# Fitting a minibinder around an exposed tryptophan

A protein surface that mixes aromatic rings with positive charges poses an awkward chemical problem. A binder has to cover the rings without stranding the nearby polar groups, which need either water or a new partner. This site, on an isochorismatase-like domain-containing protein from Pseudomonadota, presented a tryptophan on a loop among lysines, serines and histidines.

Target sequence: MLLRVDDARAFVFDPRGRVESAATPLAPRRPRLDGLRLGVLDNSKWNANKLLRGAVAALGERFAFGAVSYYVKHSFSKDAAPELIERIATECDILLTAIGDCGSCCSCCVRDSIALERRGLAAACIITTEFARETELTRAALGMPALQPVVIDHPVSSITAEEVAARVRQIEAQAVAVWTGAEATARG

Starting minibinder, 85 residues: GLTEEQLKEIAKAVVRSKENLEDYLTEDGELEVADPYESPEDGRQFVVSVAADEDEDGNLDVKAFQIWDEEDEEWYELPYLKVKR

A model of the two together, with the target as the first chain:
């Protein structure tokens, strides 16, 4: 009997079972955000720019980043070009990236985040509730199961400006928790 | 920056360059494209993002176009367009 690998697990190869790889630790978390260089990676999906810019505006009310640099991918369904990853890693200390709201774009956002975690950046990857499982599978397959995504409500593409603003409000506390390594308990 | 008319020409050029729009459908059934575009007049670089739904007749209801201007480092948004298939 051949081992059946379902579509959600097509990206992990073990003909005898599930992926068994050593976990790669996260980059160091950053307990203080003031002075850090924030990289913002926009995958060009519809509304990603509004989510990211809204989040940066909210974060800027609380933190004085040393720089905020904005990067745009030419396709949401491909990994960021190696040259782009290198630029971000050279120019930035932490990452915010969006948006994983489809299968391929979610996988790519997670892969880009892990690539930058491997380069020493604490990375906050924004995905939607519908792709939490895809995120779990992708981070496990790439050996970084500790990667914590920022999770916002689905959908994000066919929604009003008011609904986009509501999604933006879901980002800040989670991103801060990801970068600092703090518990996300400031809900009250 | 670019005029609204120039931005519309860029958006239409990107949409018209796609032979099979179904390759760009999301799991939610929406058309989403994000592709680079280089102006033939001056070599200026853009990223053009389109989000659309398919209507009952199979035509595309384009919700809006977003265009990243590499030189300005800014996103521009265009109004709704109906694009016949």
């Amino acid at each position: 009997m051949l081992l059946r690998v379902d579509d959600a697990r097509a990206f992990v190869f073990d003909p005898r079972g599930r992926v068994e790889s050593a976990a790669t630790p996260l980059a160091p978390r950053r307990p203080r955000l003031d002075g850090l260089r924030l990289g913002v990676l926009d995958n060009s999906k519809w509304n990603a720019n509004k989510l990211l810019r809204g989040a940066v505006a909210a974060l800027g009310e609380r933190f004085a980043f040393g720089a905020v640099s904005y990067y745009v991918k030419h396709s949401f369904s491909k990994d960021a070009a190696p040259e782009l990853i290198e630029r971000i890693a050279t120019e930035c200390d932490i990452l915010l990236t969006a948006i994983g709201d489809c299968g391929s774009c979610c996988s790519c956002c997670v892969r880009d985040s892990i690539a930058l975690e491997r380069r020493g950046l604490a990375a906050a990857c924004i995905i939607t509730t519908e792709f939490a499982r895809e995120t779990e599978l992708t981070r496990a397959a790439l050996g970084m199961p500790a990667l914590q995504p920022v999770v916002i409500d689905h959908p994000v593409s066919s929604i009003t400006a008011e609904e986009v603003a509501a999604r933006v409000r879901q980002i800040e506390a989670q991103a801060v928790a990801v970068w600092t390594g703090a518990e996300a308990t400031a809900r009250g | 920056g670019l005029t609204e008319e120039q931005l519309k020409e860029i958006a239409k050029a990107v949409v018209r360059s796609k032979e099979n729009l179904e390759d760009y459908l999301t799991e939610d059934g929406e058309l989403e494209v994000a592709d680079p575009y280089e102006s033939p007049e001056d070599g200026r670089q853009f990223v053009v993002s389109v989000a659309a739904d398919e209507d009952e007749d199979g035509n595309l209801d384009v919700k809006a176009f977003q265009i990243w201007d590499e030189e300005d480092e800014e996103w521009y948004e265009l109004p709704y367009l109906k694009v016949k298939r």

The binder met the target with four strands and their loops, and each candidate was made from the running best. All structures and binding changes here were computed predictions, not experimental observations.

## p.Glu77Gln

Applied to the starting binder, p.Glu77Gln yielded a far looser predicted binder. Glu77, on the fourth strand, had rested against target Trp46 and formed a salt bridge with target Lys50. Glutamine kept the shape but dropped the charge, and no reliable bound arrangement emerged. It may have surrendered the ion pair without offering anything in return.

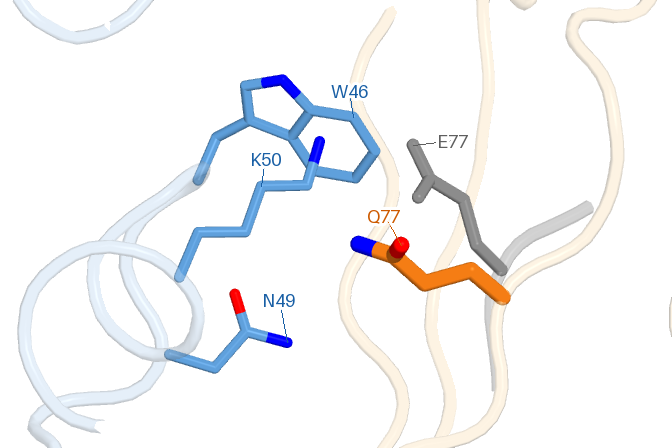
The p.Glu77Gln replacement, with the old side chain in gray, the new one in orange, and target Trp46, Asn49 and Lys50 in blue. Only one of the repeated predictions is pictured each time, with dashes for its possible hydrogen bonds; a bond that most other predictions lack is treated as absent in the text.

## p.Ala51Glu, p.Glu74Asp and p.Glu77Gln

So here was the deal with p.Ala51Glu, p.Glu74Asp and p.Glu77Gln: the variant was predicted to bind worse. It put an acid on the second strand beside target Trp46, shortened the fourth-strand partner of target Arg53, and neutralized the partner of target Lys50. The setback was smaller than with p.Glu77Gln alone, but the complex was too uncertain to show why.

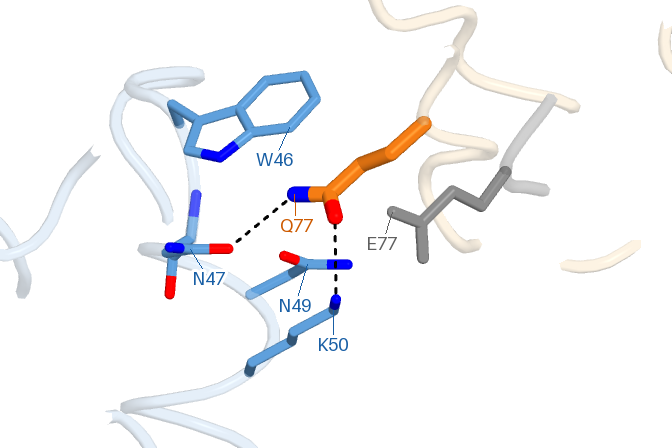
The p.Glu77Gln replacement near target Trp46, Asn47, Asn49 and Lys50.

## p.Gln66Pro

Against this target, the p.Gln66Pro variant was modelled as a far worse binder than the running best. Gln66, on the third strand, had touched target Trp46 and hydrogen-bonded to target Asn49. With proline, the binder could not be placed confidently. Proline lacks both a polar side chain and a backbone NH, so it may have disturbed contact and strand alike.

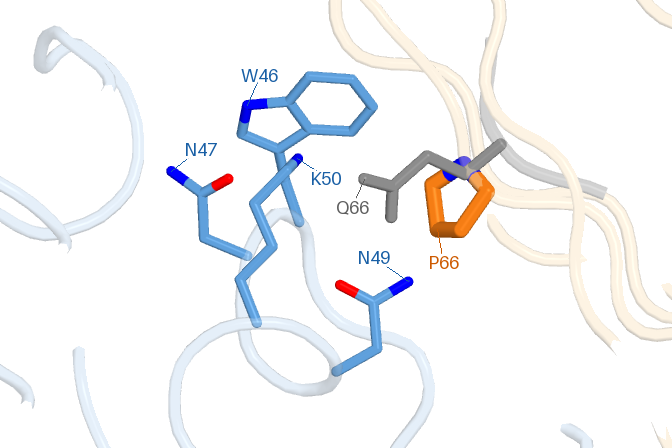
The p.Gln66Pro variant laid onto the earlier pose, with target Trp46, Asn47, Asn49 and Lys50.

## p.Phe65Ala

The p.Phe65Ala variant was about level with the running best in predicted binding. This third-strand position only grazed target Trp46 with either side chain, suggesting that the ring contributed little. Binder Trp75 lost its hydrogen bond to target Tyr70 at no evident cost. The replacement was not kept.

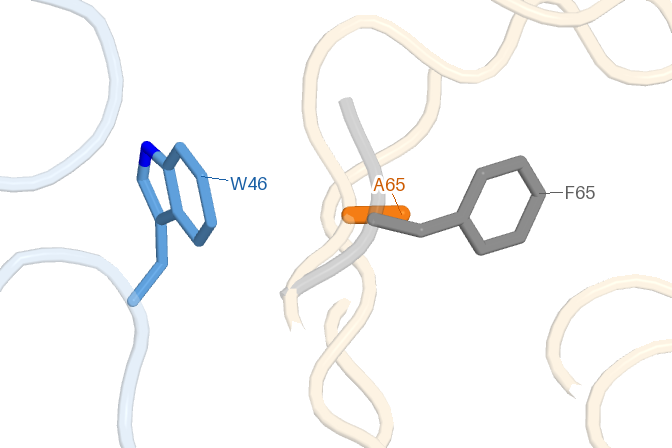
The p.Phe65Ala replacement with target Trp46.

## p.Asp28Gln and p.Gln66Ile

For p.Asp28Gln with p.Gln66Ile, the prediction: a far worse binder. The binder's loop residue Asp28 had hydrogen-bonded to target His154, and its Gln66 to target Asn49. One replacement removed a charge and the other a polar amide, leaving no convincing complex. Either could have been responsible.

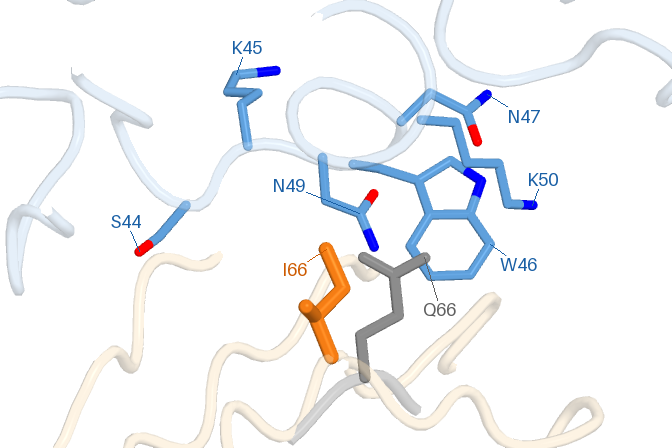
The p.Gln66Ile replacement among target Ser44, Trp46, Asn47 and Asn49.

## p.Glu32Ala and p.Asp35Asn

Together, p.Glu32Ala and p.Asp35Asn yielded much looser computed binding. On the first strand, Glu32 had lain along target Lys45 and paired with its charge, while Asp35 only brushed target His74. The new contacts were uncertain. Alanine has neither reach nor a polar tip, making it the likelier cause, though it was not tested alone.

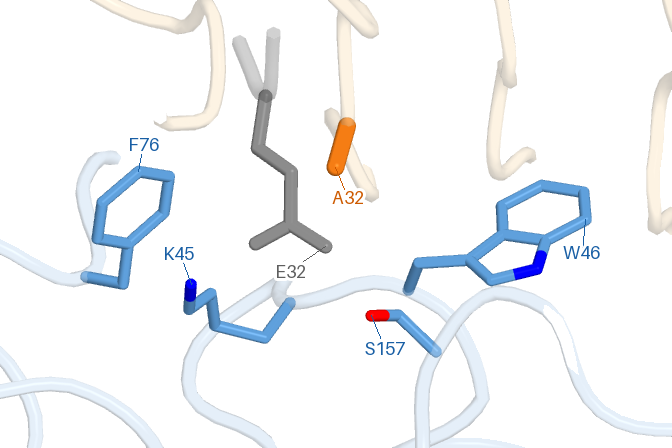
The p.Glu32Ala replacement with target Lys45, Trp46, Phe76 and Ser157.

## p.Glu30Lys, p.Ala51Arg and p.Glu77Met

The story with p.Glu30Lys, p.Ala51Arg and p.Glu77Met was that predicted binding became far worse. The binder's loop residue Glu30 had hydrogen-bonded to target Ser157 and Ser158, Ala51 had touched target Trp46, and Glu77 had paired with target Lys50. No dependable pose remained. Removing two acids while adding two bases may have been too much for a lysine-bearing site.

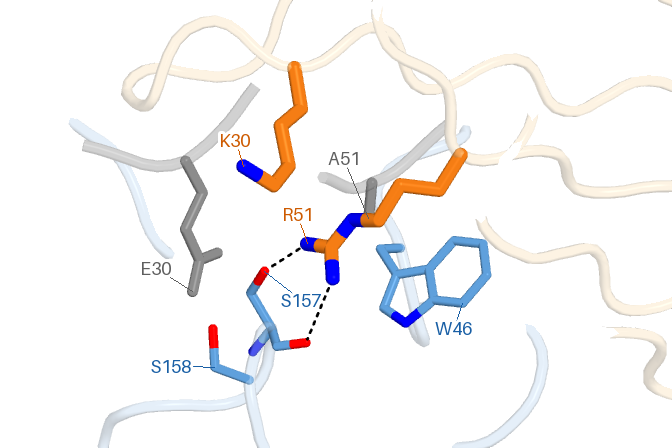
The p.Ala51Arg and p.Glu30Lys replacements with target Trp46, Ser157 and Ser158.

## p.Glu32Val and p.Gln45Glu

For this target, the variant with p.Glu32Val and p.Gln45Glu was a far worse predicted binder than the running best. Binder Gln45, on the second strand, had made no lasting target contact, whereas Glu32 had engaged target Lys45. The variant's placement was unresolved, but valine's inability to form a side-chain hydrogen bond again suggested a need for polarity at binder position 32.

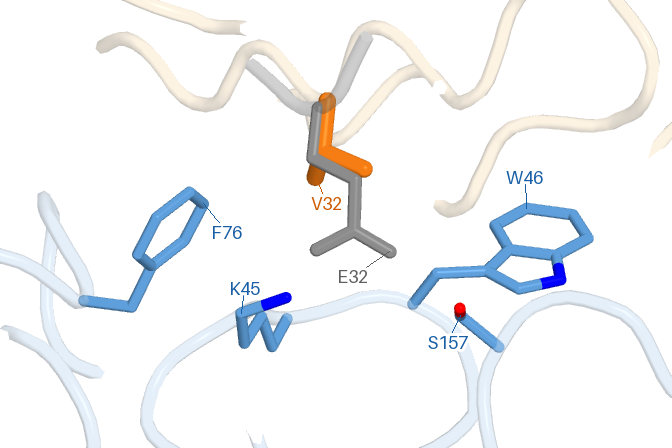
The p.Glu32Val replacement laid onto the earlier pose, with target Lys45, Trp46, Phe76 and Ser157.

## p.Lys18Asp and p.Trp75Ile

The variant carrying p.Lys18Asp and p.Trp75Ile was computed to be a much weaker binder than the running best. Binder Lys18 sat in a loop without a regular target partner. Trp75, on the fourth strand, had hydrogen-bonded to target Asp42 and Tyr70 and nestled against target Ser44, Asn49 and Val72. Isoleucine offers neither the broad ring nor its NH, a plausible reason why no clear binding mode appeared.

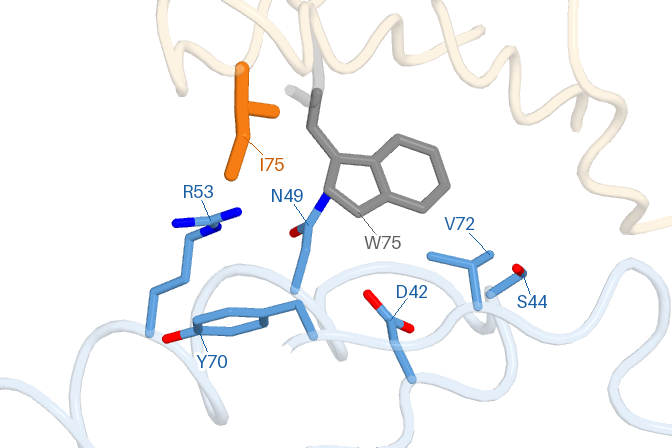
The p.Trp75Ile replacement among target Asp42, Ser44, Asn49, Tyr70 and Val72.

## p.Glu77Val

For p.Glu77Val, the modelled outcome: a far worse binder. Glutamate had reached both Trp46 and Lys50 on the target, while the valine variant had no trustworthy pose. Short and uncharged, valine probably could not make up for the salt bridge through packing. The starting design remained the running best.

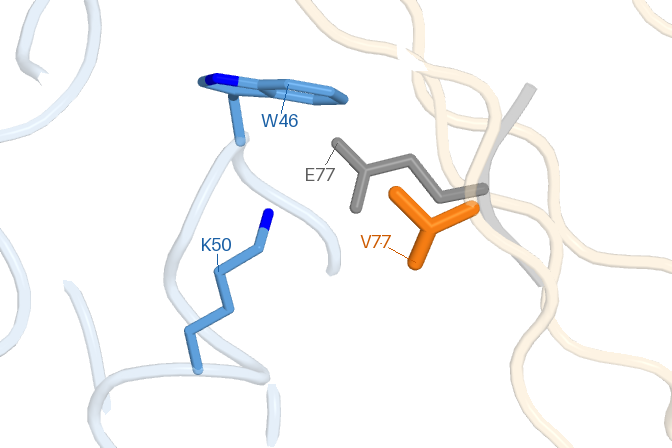
The p.Glu77Val variant laid onto the earlier pose, with target Trp46 and Lys50.

## p.Ala51Arg, p.Ala64Gly and p.Phe65Ala

Applied together, p.Ala51Arg, p.Ala64Gly and p.Phe65Ala yielded a far tighter predicted binder. Arg51 lay against target Trp46, as alanine had, while glycine at third-strand position 64 largely withdrew from that ring. Binder position 65 stayed marginal. Binder Gln66 switched its hydrogen bonding from target Asn49 to the side chain and backbone of target Asn47, and binder Glu30 let go of target Ser158.

Arginine can lay its flat, charged tip over an aromatic ring, and glycine may have made room. Since p.Phe65Ala alone had changed little, the other replacements were the likelier contributors, but neither was isolated. All three were carried forward.

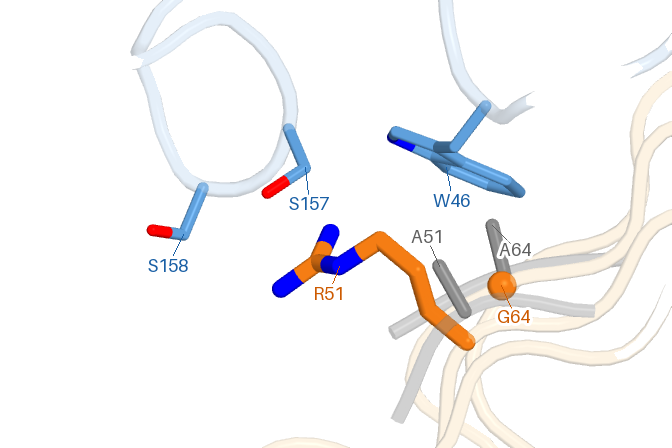
The p.Ala51Arg and p.Ala64Gly replacements with target Trp46, Ser157 and Ser158.

## p.Pro36Asp and p.Trp75Lys

Here was the deal with p.Pro36Asp and p.Trp75Lys: the variant was expected to bind far worse. Pro36, on the first strand, had leaned on target His74, and Trp75 had covered the patch around target Tyr70 and Val72. The binder's position became uncertain. Both replacements traded rings for charges, which are costly to bury and may have spoiled the fit. Neither was kept.

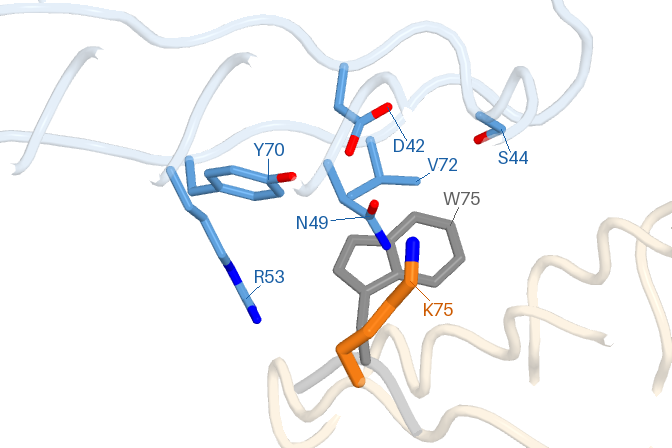
The p.Trp75Lys replacement laid onto the earlier pose, with target Asp42, Ser44, Asn49, Tyr70 and Val72.

## p.Glu32Gln and p.Glu77Trp

Toward the target, the variant with p.Glu32Gln and p.Glu77Trp was a better predicted binder than the running best. It gave up the salt bridges to target Lys45 and Lys50. Gln32, however, kept a hydrogen bond to target Ser157, formed others to target Lys45 and the Trp46 backbone, and packed against both of those residues. Trp77 only skimmed target Trp46.

The pose shifted, giving binder Asp23 hydrogen bonds to target His74 and Ser75 and a salt bridge to target Lys78. Binder Ala34, Pro36 and Val47 lost their packing against target Phe76, His74 and Val72, respectively. Glutamine's ability to both donate and accept hydrogen bonds may have helped, but the credit belonged to the pair, which entered the running best.

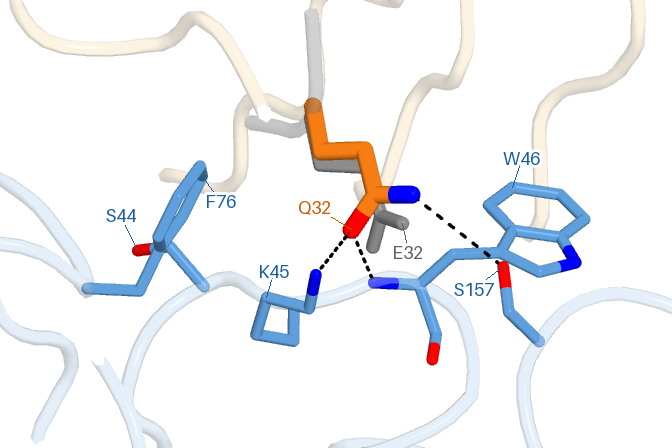
The p.Glu32Gln replacement with target Lys45, Trp46 and Ser157, the old binder laid onto the new pose.

## p.Val33Phe

The p.Val33Phe variant was modelled as a stronger binder than the running best. On the first strand, valine had scarcely reached target Ser44, and phenylalanine only grazed target Phe76. But the pose moved again: binder Ala34, Pro36 and Val47 regained their packing, and binder Asp23 lost its new contacts. The larger side chain may therefore have acted indirectly, by changing how the strands sat. It was carried forward.

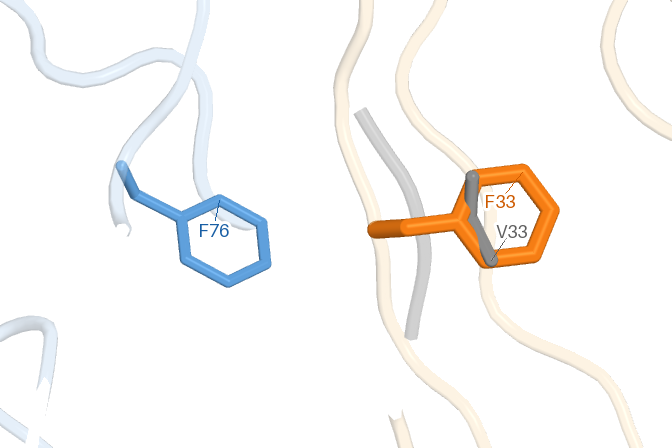
The p.Val33Phe replacement with target Phe76, the old binder laid onto the new pose.

## p.Trp68Tyr

For p.Trp68Tyr, the prediction: essentially no change in binding. The third-strand tryptophan had covered target Tyr70 and Val72, whereas tyrosine leaned on target Arg53. The binder shifted, recovering its Asp23 contacts and losing the packing just regained by its Ala34, Pro36 and Val47. These exchanges apparently balanced, and Trp68 stayed.

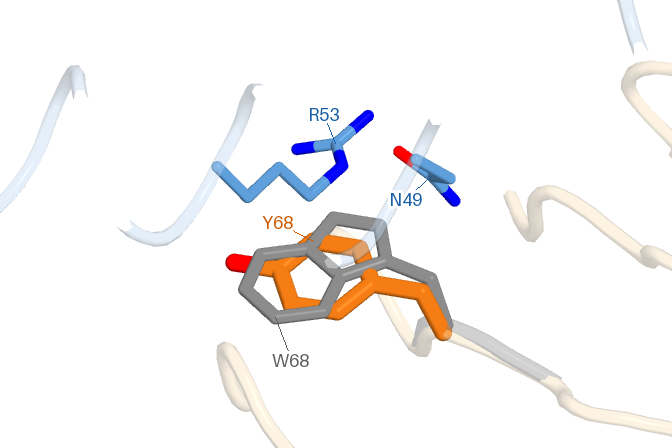
The p.Trp68Tyr replacement with target Asn49 and Arg53, the old binder laid onto the new pose.

## p.Glu27Tyr, p.Arg51Glu and p.Trp68Tyr

Combining p.Glu27Tyr, p.Arg51Glu and p.Trp68Tyr yielded a far looser predicted binder. In a binder loop, Tyr27 kept glutamate's contact with target Phe131 and added packing and a hydrogen bond to target Glu130. Glu51 still lay against target Trp46, now hydrogen-bonding to it and to the target's Ser158 backbone. Tyr68 retained the contacts with target Tyr70 and Val72.

Binder Glu30 and Lys63 gained hydrogen bonds to target Ser158, while binder Gln32 and Gln66 lost theirs to target Ser157 and the Ser44 backbone, respectively. These contacts did not explain so large a drop, though an acid may suit the target's tryptophan less than arginine does. The running best stood.

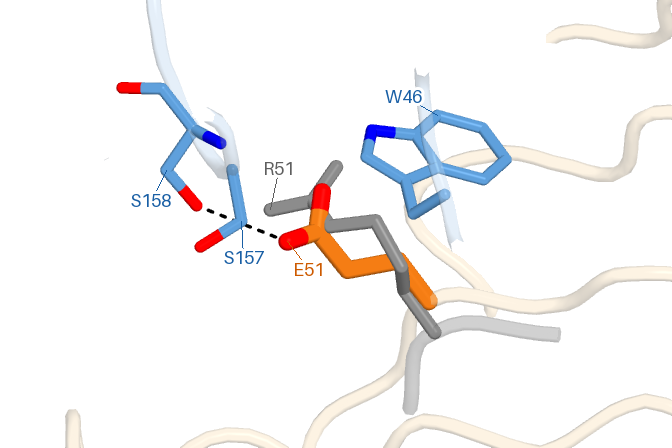
The p.Arg51Glu replacement with target Trp46, Ser157 and Ser158.

## p.Asp28Leu, p.Ala34Trp and p.Gln66Tyr

As for p.Asp28Leu, p.Ala34Trp and p.Gln66Tyr, the variant was predicted to bind far worse. Binder Asp28 had hydrogen-bonded to target His154, and Ala34 had fitted against target Phe76. Binder Gln66, beside target Trp46, had by now bonded to target Asn49 again and to the Ser44 backbone. No credible complex emerged, perhaps through lost polar contacts or crowding by the new rings, and the candidate was set aside.

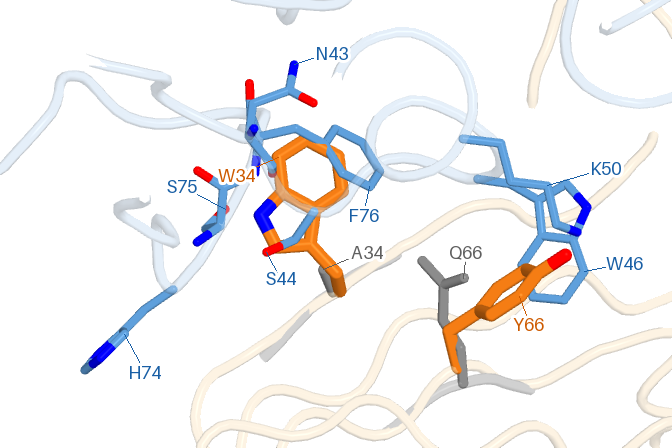
The p.Ala34Trp and p.Gln66Tyr replacements laid onto the earlier pose, with target Ser44, Trp46, His74 and Phe76.

## What the predictions favored

The overall best design carried p.Glu32Gln, p.Val33Phe, p.Ala51Arg, p.Ala64Gly, p.Phe65Ala and p.Glu77Trp. It was predicted to bind far better than the start, with a confidently modelled interface.

Final sequence: GLTEEQLKEIAKAVVRSKENLEDYLTEDGELQFADPYESPEDGRQFVVSVRADEDEDGNLDVKGAQIWDEEDEEWYWLPYLKVKR

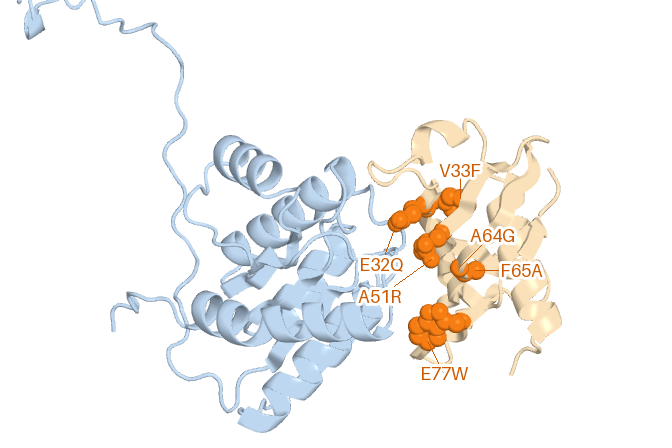
The final complex, with the target in pale blue, the binder in pale orange and side chains that differ from the start as orange spheres.

The predictions favored surrounding target Trp46 with long or broad side chains: binder Arg51, accompanied by Gly64, plus Gln66 and Trp77, which finally rested against target Lys50 too. Across target Tyr70 and Val72, they favored tryptophan at binder position 75 and an aromatic at 68. Compact binder residues Ala34, Pro36 and Val47 covered target Phe76, His74 and Val72, apparently helped by binder Phe33.

Polar partners completed the favored interface: binder Asp28 for target His154, Gln32 for target Lys45 and Ser157, Glu70 for target His74, and Glu74 for target Arg53.

The clearest things to avoid in the binder were proline at 66 and a lone swap of Glu77 for glutamine or valine. Less certainly, because they came in combinations, the predictions also disfavored small nonpolar residues at 32, bulk at 34, an acid at 51, and other departures from Gln66 or Trp75.